Antibody Swaps Against an HMA Domain-Containing Protein

The target is an HMA domain-containing protein from Calidithermus: MSALSRIKRIIVTLSGPNLKAAQLERLRAELEALPGVIGAFISAQTEMAHVVFDSERIKWAQIQKRLEEAGLEVKTLGLGGEHLDPLRAQGA

The starting antibody, heavy then light variable domain, each chain numbered sequentially from its first residue: VH: QVQLVESGGGVVQPGRSLRLSCAASGFTFSDYIMHWVRQAPGKGLEWVAVIWYDGDNKYYTDSVKGRFTISRDNSKNTLYLQMNTLRAEDTAVYYCARDLGDKDEYDLYGMDVWGKGTTVTVSS VL: DIQMTQSPSSLSASVGDRVTITCRASQSIYKFLNWYQQKPGKAPKLLIYAARSLQSGVPSRFSGSGSGTDFTLTISSLQPEDFATYYCQQDLIIPRTFGGGTKVEIK

Here is the predicted structure of the unmutated complex.
């Protein structure tokens, strides 16, 4: 499998009482510090997060847990209904 | 045969409204994210709006926010763009496009199926 | 927003030439870059997705390379039917954004 097939991007909507820009920037930095997270993009204006990660180093469930521990409700807007299930991904 | 066909373009005065339609066939429409992309005469491509499978998650480029509404009717395999308060700078060919990302795919990106476009001209 | 800068804005080349078009993102977009071809009066056609993946039905003379901020579309041996405008487009975040386009003219 190519190294690029391990790189995944998941898009989620965020909701919750703590959607202020400063809090979201701290959370963005915390996500990028997780081993296996390659990049995180969080926007208060769109209430979305785009998270790029190495699927062999970290699972989406671990990333989602960190978002939820920050007090956010997370709804996945990714590229398909079961895109978070690694058994369905080509090259997983 | 996978196909998208736009309609509803025309010549209108500034401040007026138009509704564009995009009829989809040859694929399971409800499984795909859909886009509108426009191209002003002699200019490049500009992304306008996107709508997710459920029809509720919608996002717009800044220049059309509050004026345009993207919607879909999955039972009719049709994508819509309601364009209100039209301005001269909205003059363009409007394309509907299917995103490579469907419900069951990872690592598929880009707009792989495009309609032929419908022309909107806003002039006084 | 992520801005996409294409160069050159236009070029002329002969049939059989190797043509290279570049695209630069204002920040890293990793592999999330698409290339489109548009012929006059027609809708765009997807050529390359995920920086390097060739769309079905696209001739093998087209290839994509790069990651991060710098990307290249190469046509290894230009054909008469390759007269078109080529656009890059980032697909990492919303809003999606296109480069300004590169018009390729055949001498």
């Amino acid at each position: 499998m190519s190294a690029l097939s391990r790189i995944k991007r998941i898009i989620v909507t965020l909701s919750g009482p703590n959607l202020k820009a400063a809090q979201l920037e701290r959370l963005r930095a915390e996500l990028e510090a997780l081993p296996g997270v390659i990049g995180a993009f969080i926007s208060a204006q769109t209430e979305m997060a785009h998270v790029v990660f190495d699927s062999e180093r970290i699972k989406w469930a671990q990333i989602q847990k960190r978002l939820e521990e920050a007090g956010l409700e997370v709804k996945t807007l990714g590229l398909g209904g079961e895109h978070l299930d690694p058994l369905r991904a080509q090259g997983a | 045969q996978v196909q998208l066909v736009e309609s509803g373009g025309g010549v209108v005065q500034p401040g007026r409204s138009l509704r564009l339609s995009c009829a989809a066939s040859g694929f399971t429409f409800s499984d795909y994210i859909m886009h509108w992309v426009r191209q002003a005469p002699g200019k490049g491509l500009e992304w306008v709006a996107v709508i997710w499978y459920d029809g509720d998650n919608k996002y717009y480029t800044d220049s059309v926010k509050g004026r345009f509404t993207i919607s879909r009717d999955n039972s009719k395999n049709t994508l819509y763009l309601q364009m209100n308060t039209l301005r001269a700078e909205d003059t363009a060919v409007y394309y509907c496009a299917r995103d490579l990302g469907d419900k069951d795919e990872y690592d598929l990106y880009g707009m792989d199926v495009w309609g032929k476009g419908t022309t909107v001209t806003v002039s006084s | 927003d992520i801005q996409m800068t294409q160069s050159p804005s236009s070029l002329s080349a002969s049939v059989g030439d190797r043509v290279t078009i570049t695209c630069r993102a204002s920040q890293s977009i990793y592999k999330f870059l698409n290339w489109y071809q548009q012929k006059p009066g027609k809708a765009p056609k997807l050529l390359i997705y995920a920086a390097r993946s060739l769309q079905s039905g696209v001739p093998s003379r087209f290839s994509g390379s790069g990651s991060g901020t710098d990307f290249t579309l190469t046509i290894s041996s230009l054909q008469p039917e390759d007269f078109a405008t080529y656009y890059c487009q980032q697909d990492l975040i919303i809003p999606r954004t296109f480069g300004g386009g590169t018009k390729v003219e055949i001498k």

Structures and outcomes alike are computed by a structure prediction model, and no experiment has confirmed any of them.

1. Q: Would swapping heavy Asp31 to Met, in CDR-H1, be a gain or a loss for binding to the target?

A: Neither one, by prediction; the starting antibody stays the reference. Asp31 has no steady contact with the target, and Met31 only brushes the target's Leu79 and Gly80. The modelled pose shifts, and heavy Lys103 no longer packs against Gly80. So light a touch probably adds little.

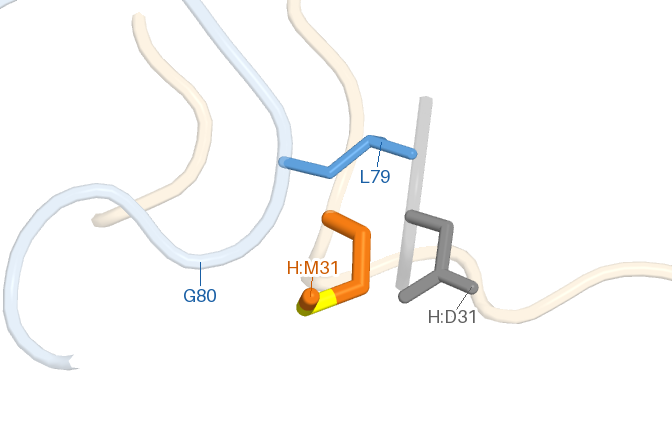
Heavy Asp31 to Met near target Leu79 and Gly80, with the old side chain in gray, the new one in orange and the target in blue. Only one of the repeated predictions is pictured each time, with dashes for its possible hydrogen bonds; the text counts only contacts that most of the models share.

2. Q: Do heavy Asp104 to Trp, heavy Tyr106 to Lys and light Leu92 to Lys together make this antibody a weaker binder of the target?

A: Yes, far weaker, the model predicts, and the reference is unchanged. In the reference, Asp104 (CDR-H3) has no steady contact and Tyr106 (CDR-H3) lightly touches the target's Lys8. Leu92 (CDR-L3) packs on Phe41 and makes a backbone hydrogen bond to Arg9. The variant's interface is not predicted reliably, so its new contacts can't be read. Two added lysines near a basic patch may repel it, but the three swaps can't be separated.

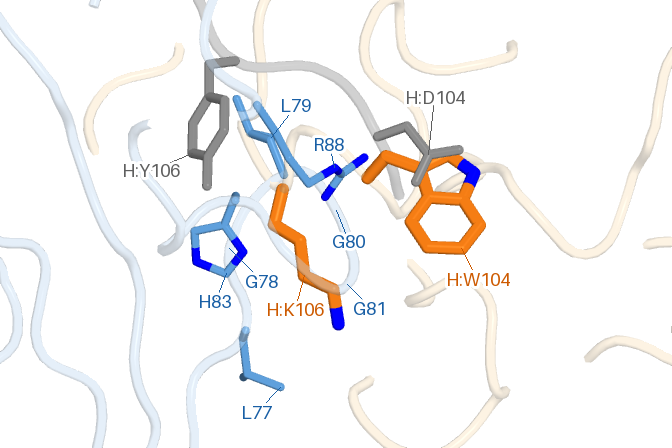
Heavy Tyr106 to Lys and Asp104 to Trp, laid onto the earlier pose, near target Gly80, Gly81, His83 and Arg88.

3. Q: Is the variant with heavy Trp52 to Asp, heavy Lys103 to Ser and heavy Asp104 to Ser predicted to bind the target more strongly?

A: No, it appears to bind more weakly, and the reference stays. Trp52, in CDR-H2, packs on the target's Leu77 and its side chain hydrogen-bonds to that residue's backbone. Lys103 packs on Gly80, while Asp104 has no steady contact. The new side chains have no dependable placement. Losing the large Trp ring may matter, but this variant can't assign the blame.

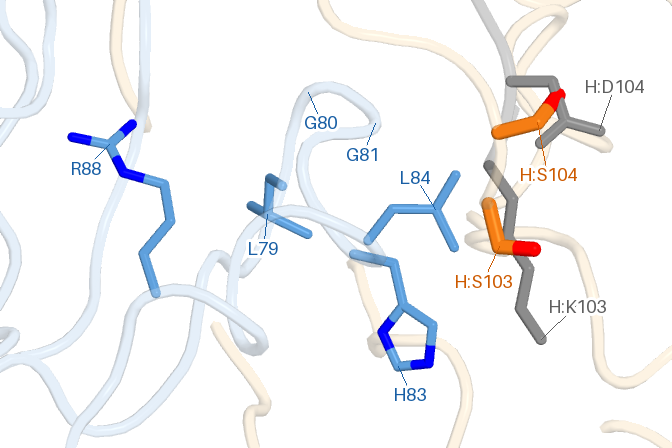
Heavy Lys103 to Ser and Asp104 to Ser near target Leu79, Gly80, Gly81 and His83.

4. Q: Would swapping heavy Lys103 to Glu, in CDR-H3, be a gain or a loss for binding to the target?

A: Neither one, the model predicts, so the reference is still the starting antibody. Lys103 packs on the target's Gly80; Glu103 makes only slight contact with Gly80, Gly81 and Glu82. The charge reverses, yet neither side chain forms a salt bridge here, which may be why so little changes.

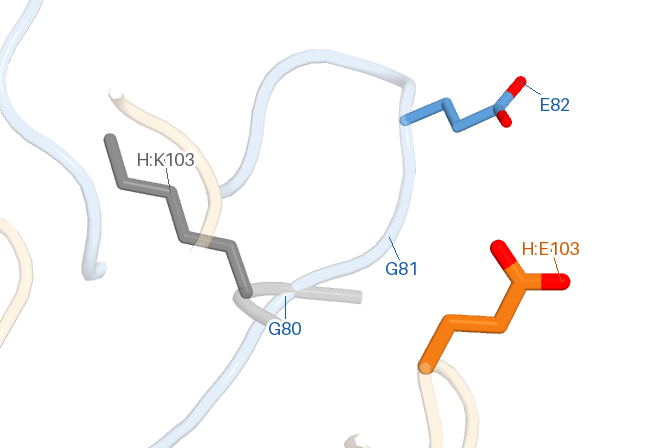
Heavy Lys103 to Glu, the old antibody laid onto the new pose, near target Gly80, Gly81 and Glu82.

5. Q: Do heavy Asp31 to Met, heavy Lys103 to Glu and light Ile93 to Leu together make this antibody a weaker binder of the target?

A: No, a stronger one, by prediction, and this variant becomes the reference with all three swaps. Met31 now packs on the target's Leu84 and Asp85, and its backbone hydrogen-bonds to that of Gly81. Glu103 just grazes Leu79. Leu93, in CDR-L3, packs on Phe41 and His50 as Ile93 did. Nearby, heavy Thr28 and Tyr32 gain hydrogen bonds to Asp85, and Tyr32 packs on Glu82. The two heavy swaps were each neutral alone in the starting antibody, so the gain may come from Leu93 or from the combination; nothing here isolates it.

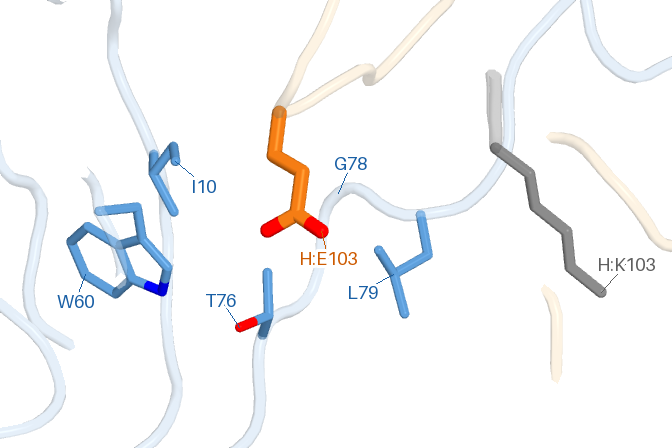
Heavy Lys103 to Glu, the old antibody laid onto the new pose, near target Ile10, Trp60, Gly78 and Leu79.

6. Q: Is the light Leu92 to Phe variant, changed in CDR-L3, predicted to bind the target more strongly?

A: No, it appears to bind more weakly, and the reference stays. Phe92 keeps the backbone hydrogen bond to the target's Arg9 and the packing on Phe41, and adds packing on Arg9 and Val52. But heavy Trp52 loses Ile11, light Leu93 loses Phe41, and light Ile94 loses its backbone hydrogen bond to His50. The bulkier ring probably displaces its neighbors.

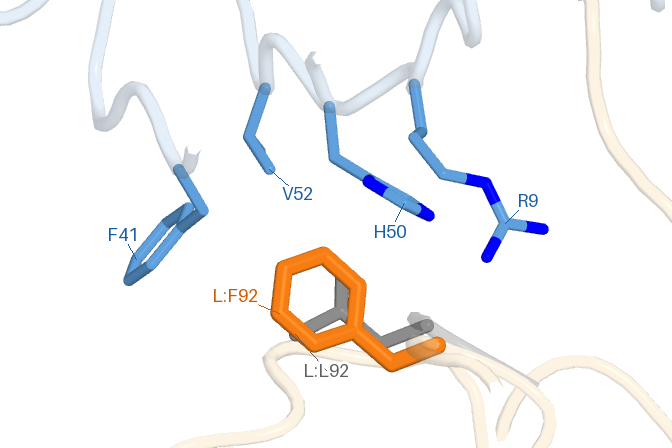
Light Leu92 to Phe near target Arg9, Phe41, His50 and Val52.

7. Q: Would heavy Thr28 to Val, heavy Asp107 to Val and heavy Asp112 to Asn together be a gain or a loss for binding to the target?

A: A loss, and a large one, by prediction; the reference is unchanged. Thr28, in CDR-H1, hydrogen-bonds to the target's Asp85 through both backbone and side chain. In CDR-H3, Asp107 has no steady contact in this reference, and Asp112 sits near the like-charged Glu82. The variant's contacts are too uncertain to read. Val can't replace Thr's side-chain hydrogen bond, a possible part of the loss, but the swaps are not separated.

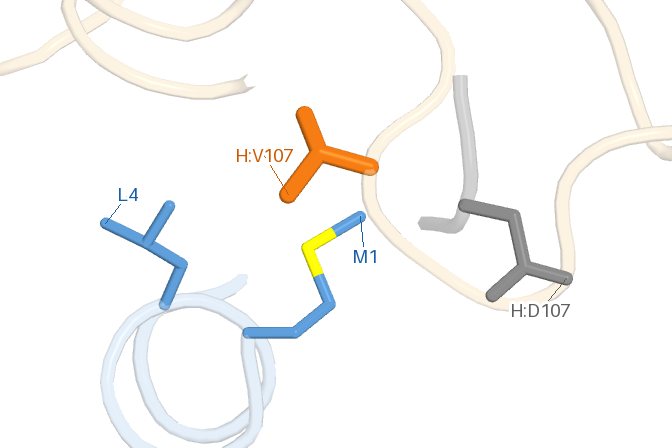
Heavy Asp107 to Val, laid onto the earlier pose, near target Met1 and Leu4.

8. Q: Do heavy Trp52 to Lys, heavy Asp107 to Trp and light Lys31 to Phe together make this antibody a weaker binder of the target?

A: Yes, far weaker, as modelled, so the reference stays. Trp52 packs on the target's Ile11 and Leu77 and hydrogen-bonds to the backbone of Leu77. Light Lys31, in CDR-L1, packs on Leu4 and hydrogen-bonds to the backbones of Leu4 and Ile7. Asp107 has no steady contact. No replacement is placed with confidence. Phe can't make the side-chain hydrogen bonds of Lys31, which may contribute, though no swap can be singled out.

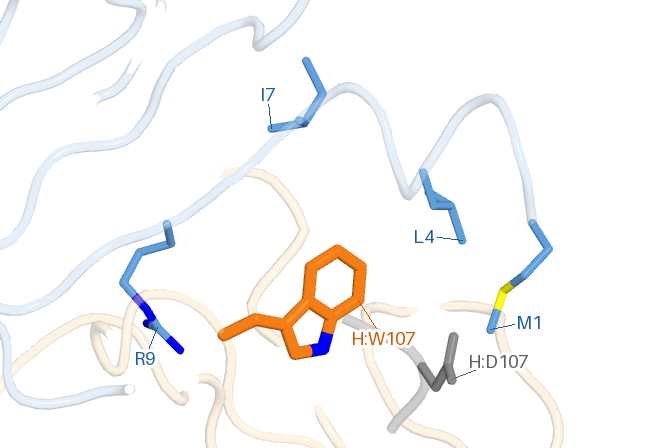
Heavy Asp107 to Trp, laid onto the earlier pose, near target Met1, Leu4, Ile7 and Arg9.

9. Q: Is the heavy Tyr59 to Phe variant, changed in CDR-H2, predicted to bind the target more strongly?

A: No, it appears comparable, and the reference is kept. Tyr59 packs on the target's Thr46 and Met48; Phe59 packs on Met48 and Leu77. Heavy Tyr53 gains packing on Gly78, while Met31 loses Asp85 and Trp52 loses its hydrogen bond to the Leu77 backbone. The swap removes only a hydroxyl that had no predicted hydrogen bond to the target, which probably explains the small effect.

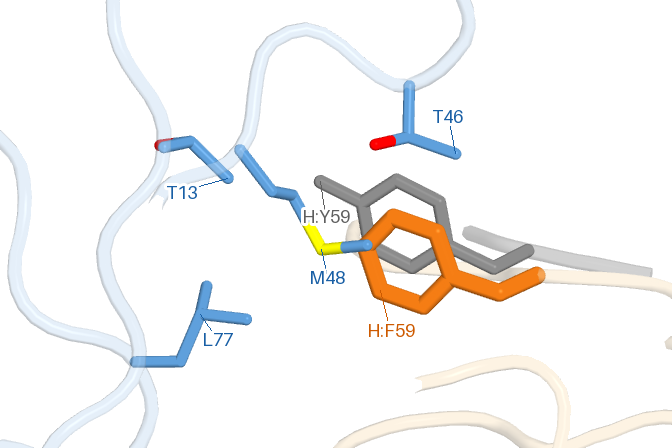
Heavy Tyr59 to Phe near target Thr13, Thr46, Met48 and Leu77.

10. Q: Would heavy Trp52 to Phe, heavy Glu103 to Gly and light Tyr30 to Trp together be a gain or a loss for binding to the target?

A: A loss, predicted to be large, and the reference stays. Trp52 packs on the target's Ile11 and Leu77 and hydrogen-bonds to the Leu77 backbone. Glu103 touches Leu79 lightly. Light Tyr30, in CDR-L1, packs on Ile38, Phe41 and Val52. The new contacts are not reliably modelled. All three positions stay under suspicion, and the contacts don't say which matters most.

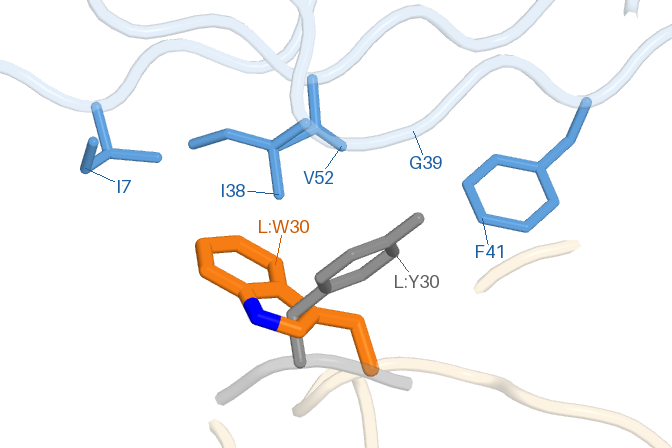
Light Tyr30 to Trp near target Ile7, Ile38, Phe41 and Val52.

11. Q: Does heavy Asp99 to Phe, in CDR-H3, make this antibody a weaker binder of the target?

A: No, a stronger one, by prediction, and Phe99 joins the reference. Asp99 has no steady contact, and Phe99 itself only skims the target's Leu79. Around it, heavy Ile33 gains packing on Leu79, Tyr53 gains a hydrogen bond to the Gly78 backbone, and Trp52 moves its own from the Leu77 backbone to that of Gly78. Met31 loses Asp85 and Tyr32 loses Glu82. The benefit may be indirect; Phe99's own contact hardly explains it.

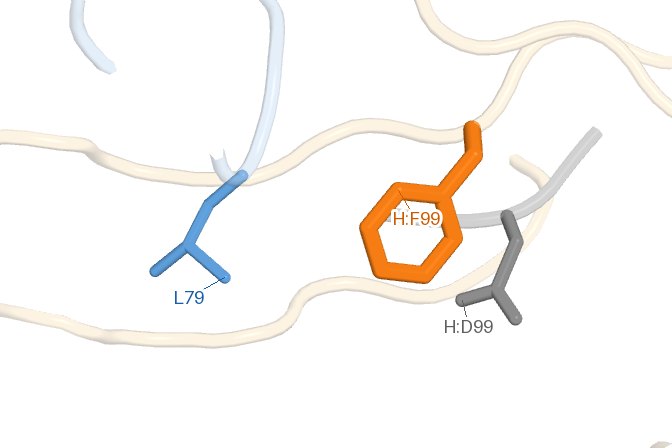
Heavy Asp99 to Phe near target Leu79.

12. Q: Is the variant with heavy Gly101 to Ser, heavy Glu103 to Lys and light Leu92 to Asn predicted to bind the target more strongly?

A: No, it appears to bind far more weakly, so the reference stays. Gly101 (CDR-H3) shares a backbone-to-backbone hydrogen bond with the target's Leu79. Glu103 now packs on Gly78, and its side chain hydrogen-bonds to the backbones of Leu79 and Gly80. Leu92 packs on Arg9 and Phe41 and keeps its backbone hydrogen bond to Arg9. The variant's own contacts are unclear. Polar Asn probably suits the Phe41 contact less well than Leu, but the loss can't be divided among the swaps.

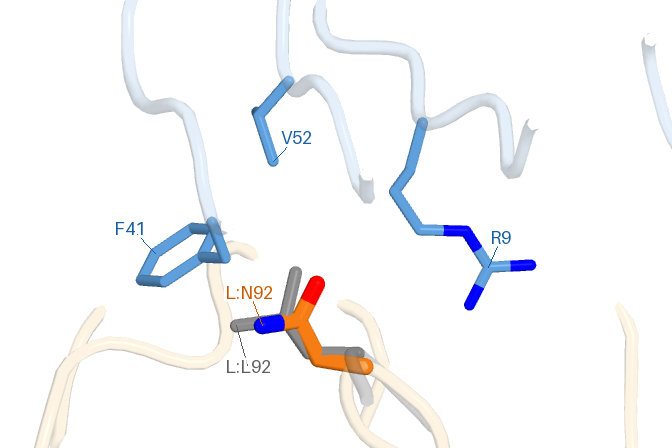
Light Leu92 to Asn, laid onto the earlier pose, near target Arg9, Phe41 and Val52.

13. Q: Would swapping heavy Glu103 to Ala be a gain or a loss for binding to the target?

A: A loss, by prediction, and the reference keeps Glu103. Its packing on the target's Gly78 and hydrogen bonds to the backbones of Leu79 and Gly80 disappear, and Ala103 has no steady contact. Heavy Tyr53 also loses hydrogen bonds to those two backbones, while Met31 regains Asp85 and Tyr59 regains Thr46. Ala has no polar side-chain group to replace Glu's hydrogen bonds, the likeliest reason.

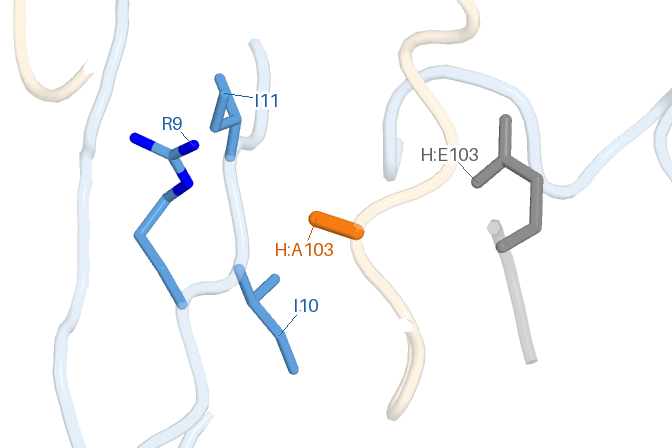
Heavy Glu103 to Ala, the old antibody laid onto the new pose, near target Arg9, Ile10 and Ile11.

14. Q: Does heavy Trp52 to Asp, made alone, make this antibody a weaker binder of the target?

A: Yes, far weaker, the model predicts, and the reference keeps Trp52. Asp52 gains a salt bridge with the target's Lys75 and still packs on Leu77, but the packing on Ile11 and the hydrogen bond to the Gly78 backbone go. Heavy Tyr53 loses its hydrogen bonds to the backbones of Gly78, Leu79 and Gly80. Heavy Ile33 gains Gly78, and heavy Asp56 also gains a salt bridge with Lys75. The new charge pairs probably don't repay the loss of a large aromatic side chain.

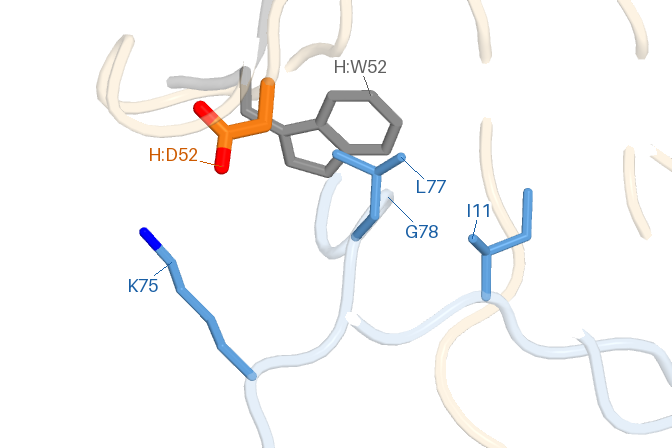
Heavy Trp52 to Asp near target Ile11, Lys75, Leu77 and Gly78.

15. Q: Is the heavy Leu100 to Asp variant, changed in CDR-H3, predicted to bind the target more strongly?

A: Yes, it appears to bind more strongly, and it becomes the reference. Leu100 makes only faint contact with the target's Leu79, Gly81, Glu82, Leu84 and Arg88. Asp100 forms a salt bridge with Arg88 and hydrogen-bonds to the Glu82 backbone, though it also sits near Glu82's like charge. Heavy Tyr53 loses its hydrogen bonds to the backbones of Gly78, Leu79 and Gly80. The attraction to Arg88 probably outweighs these costs.

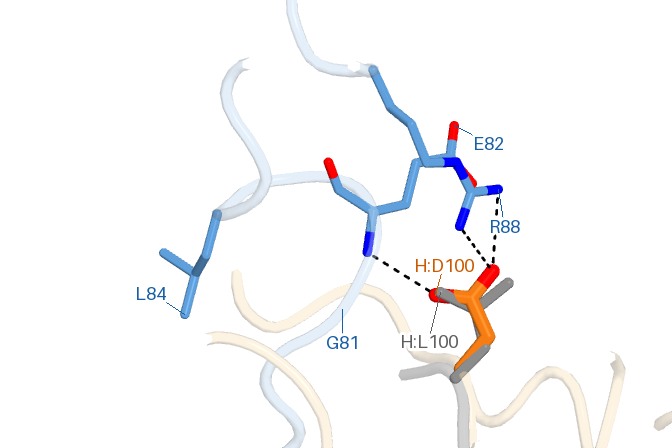
Heavy Leu100 to Asp near target Gly81, Glu82, Leu84 and Arg88.

The overall best is this last reference, predicted to bind far more strongly than the starting antibody. It carries heavy Met31, Phe99, Asp100 and Glu103, and light Leu93: VH: QVQLVESGGGVVQPGRSLRLSCAASGFTFSMYIMHWVRQAPGKGLEWVAVIWYDGDNKYYTDSVKGRFTISRDNSKNTLYLQMNTLRAEDTAVYYCARFDGDEDEYDLYGMDVWGKGTTVTVSS VL: DIQMTQSPSSLSASVGDRVTITCRASQSIYKFLNWYQQKPGKAPKLLIYAARSLQSGVPSRFSGSGSGTDFTLTISSLQPEDFATYYCQQDLLIPRTFGGGTKVEIK

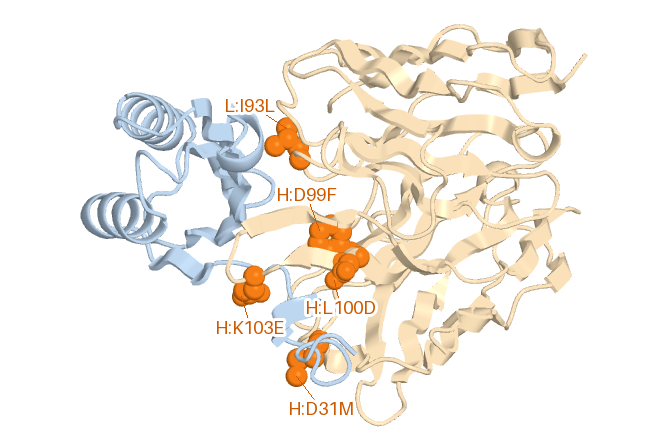
The whole final complex, target in pale blue and antibody in pale orange, with side chains that differ from the start as orange spheres.

What does this target want from a binder? The predictions favor a large aromatic at heavy 52, set against Ile11 and Leu77. Trp is the best side chain tried there; Asp alone costs a great deal despite pairing with Lys75, while Lys and Phe appeared only in losing groups. Heavy 59 also faces this area and accepts Tyr or Phe about equally.

In CDR-H3, the predictions favor an acid at heavy 100, within reach of Arg88, and Glu at heavy 103, where it can hydrogen-bond to the backbones of Leu79 and Gly80. Glu103's value depends on context: it matched Lys in the starting antibody, but later proved better than Ala. Phe at heavy 99 helps, for reasons its contacts leave open.

On the light chain, a mid-sized greasy residue at 92 suits Phe41, and Phe there is predicted to be too much. Lys and Asn at 92 failed only in company, so the case against them is weaker. Leu93 and heavy Met31 belong to a winning group, with their separate shares unsettled. Light Tyr30 and Lys31 make broad contacts and are sensibly kept, though neither was tested alone. Above all, avoid trading the aromatic at heavy 52 for a charge, even when a salt bridge seems to be on offer.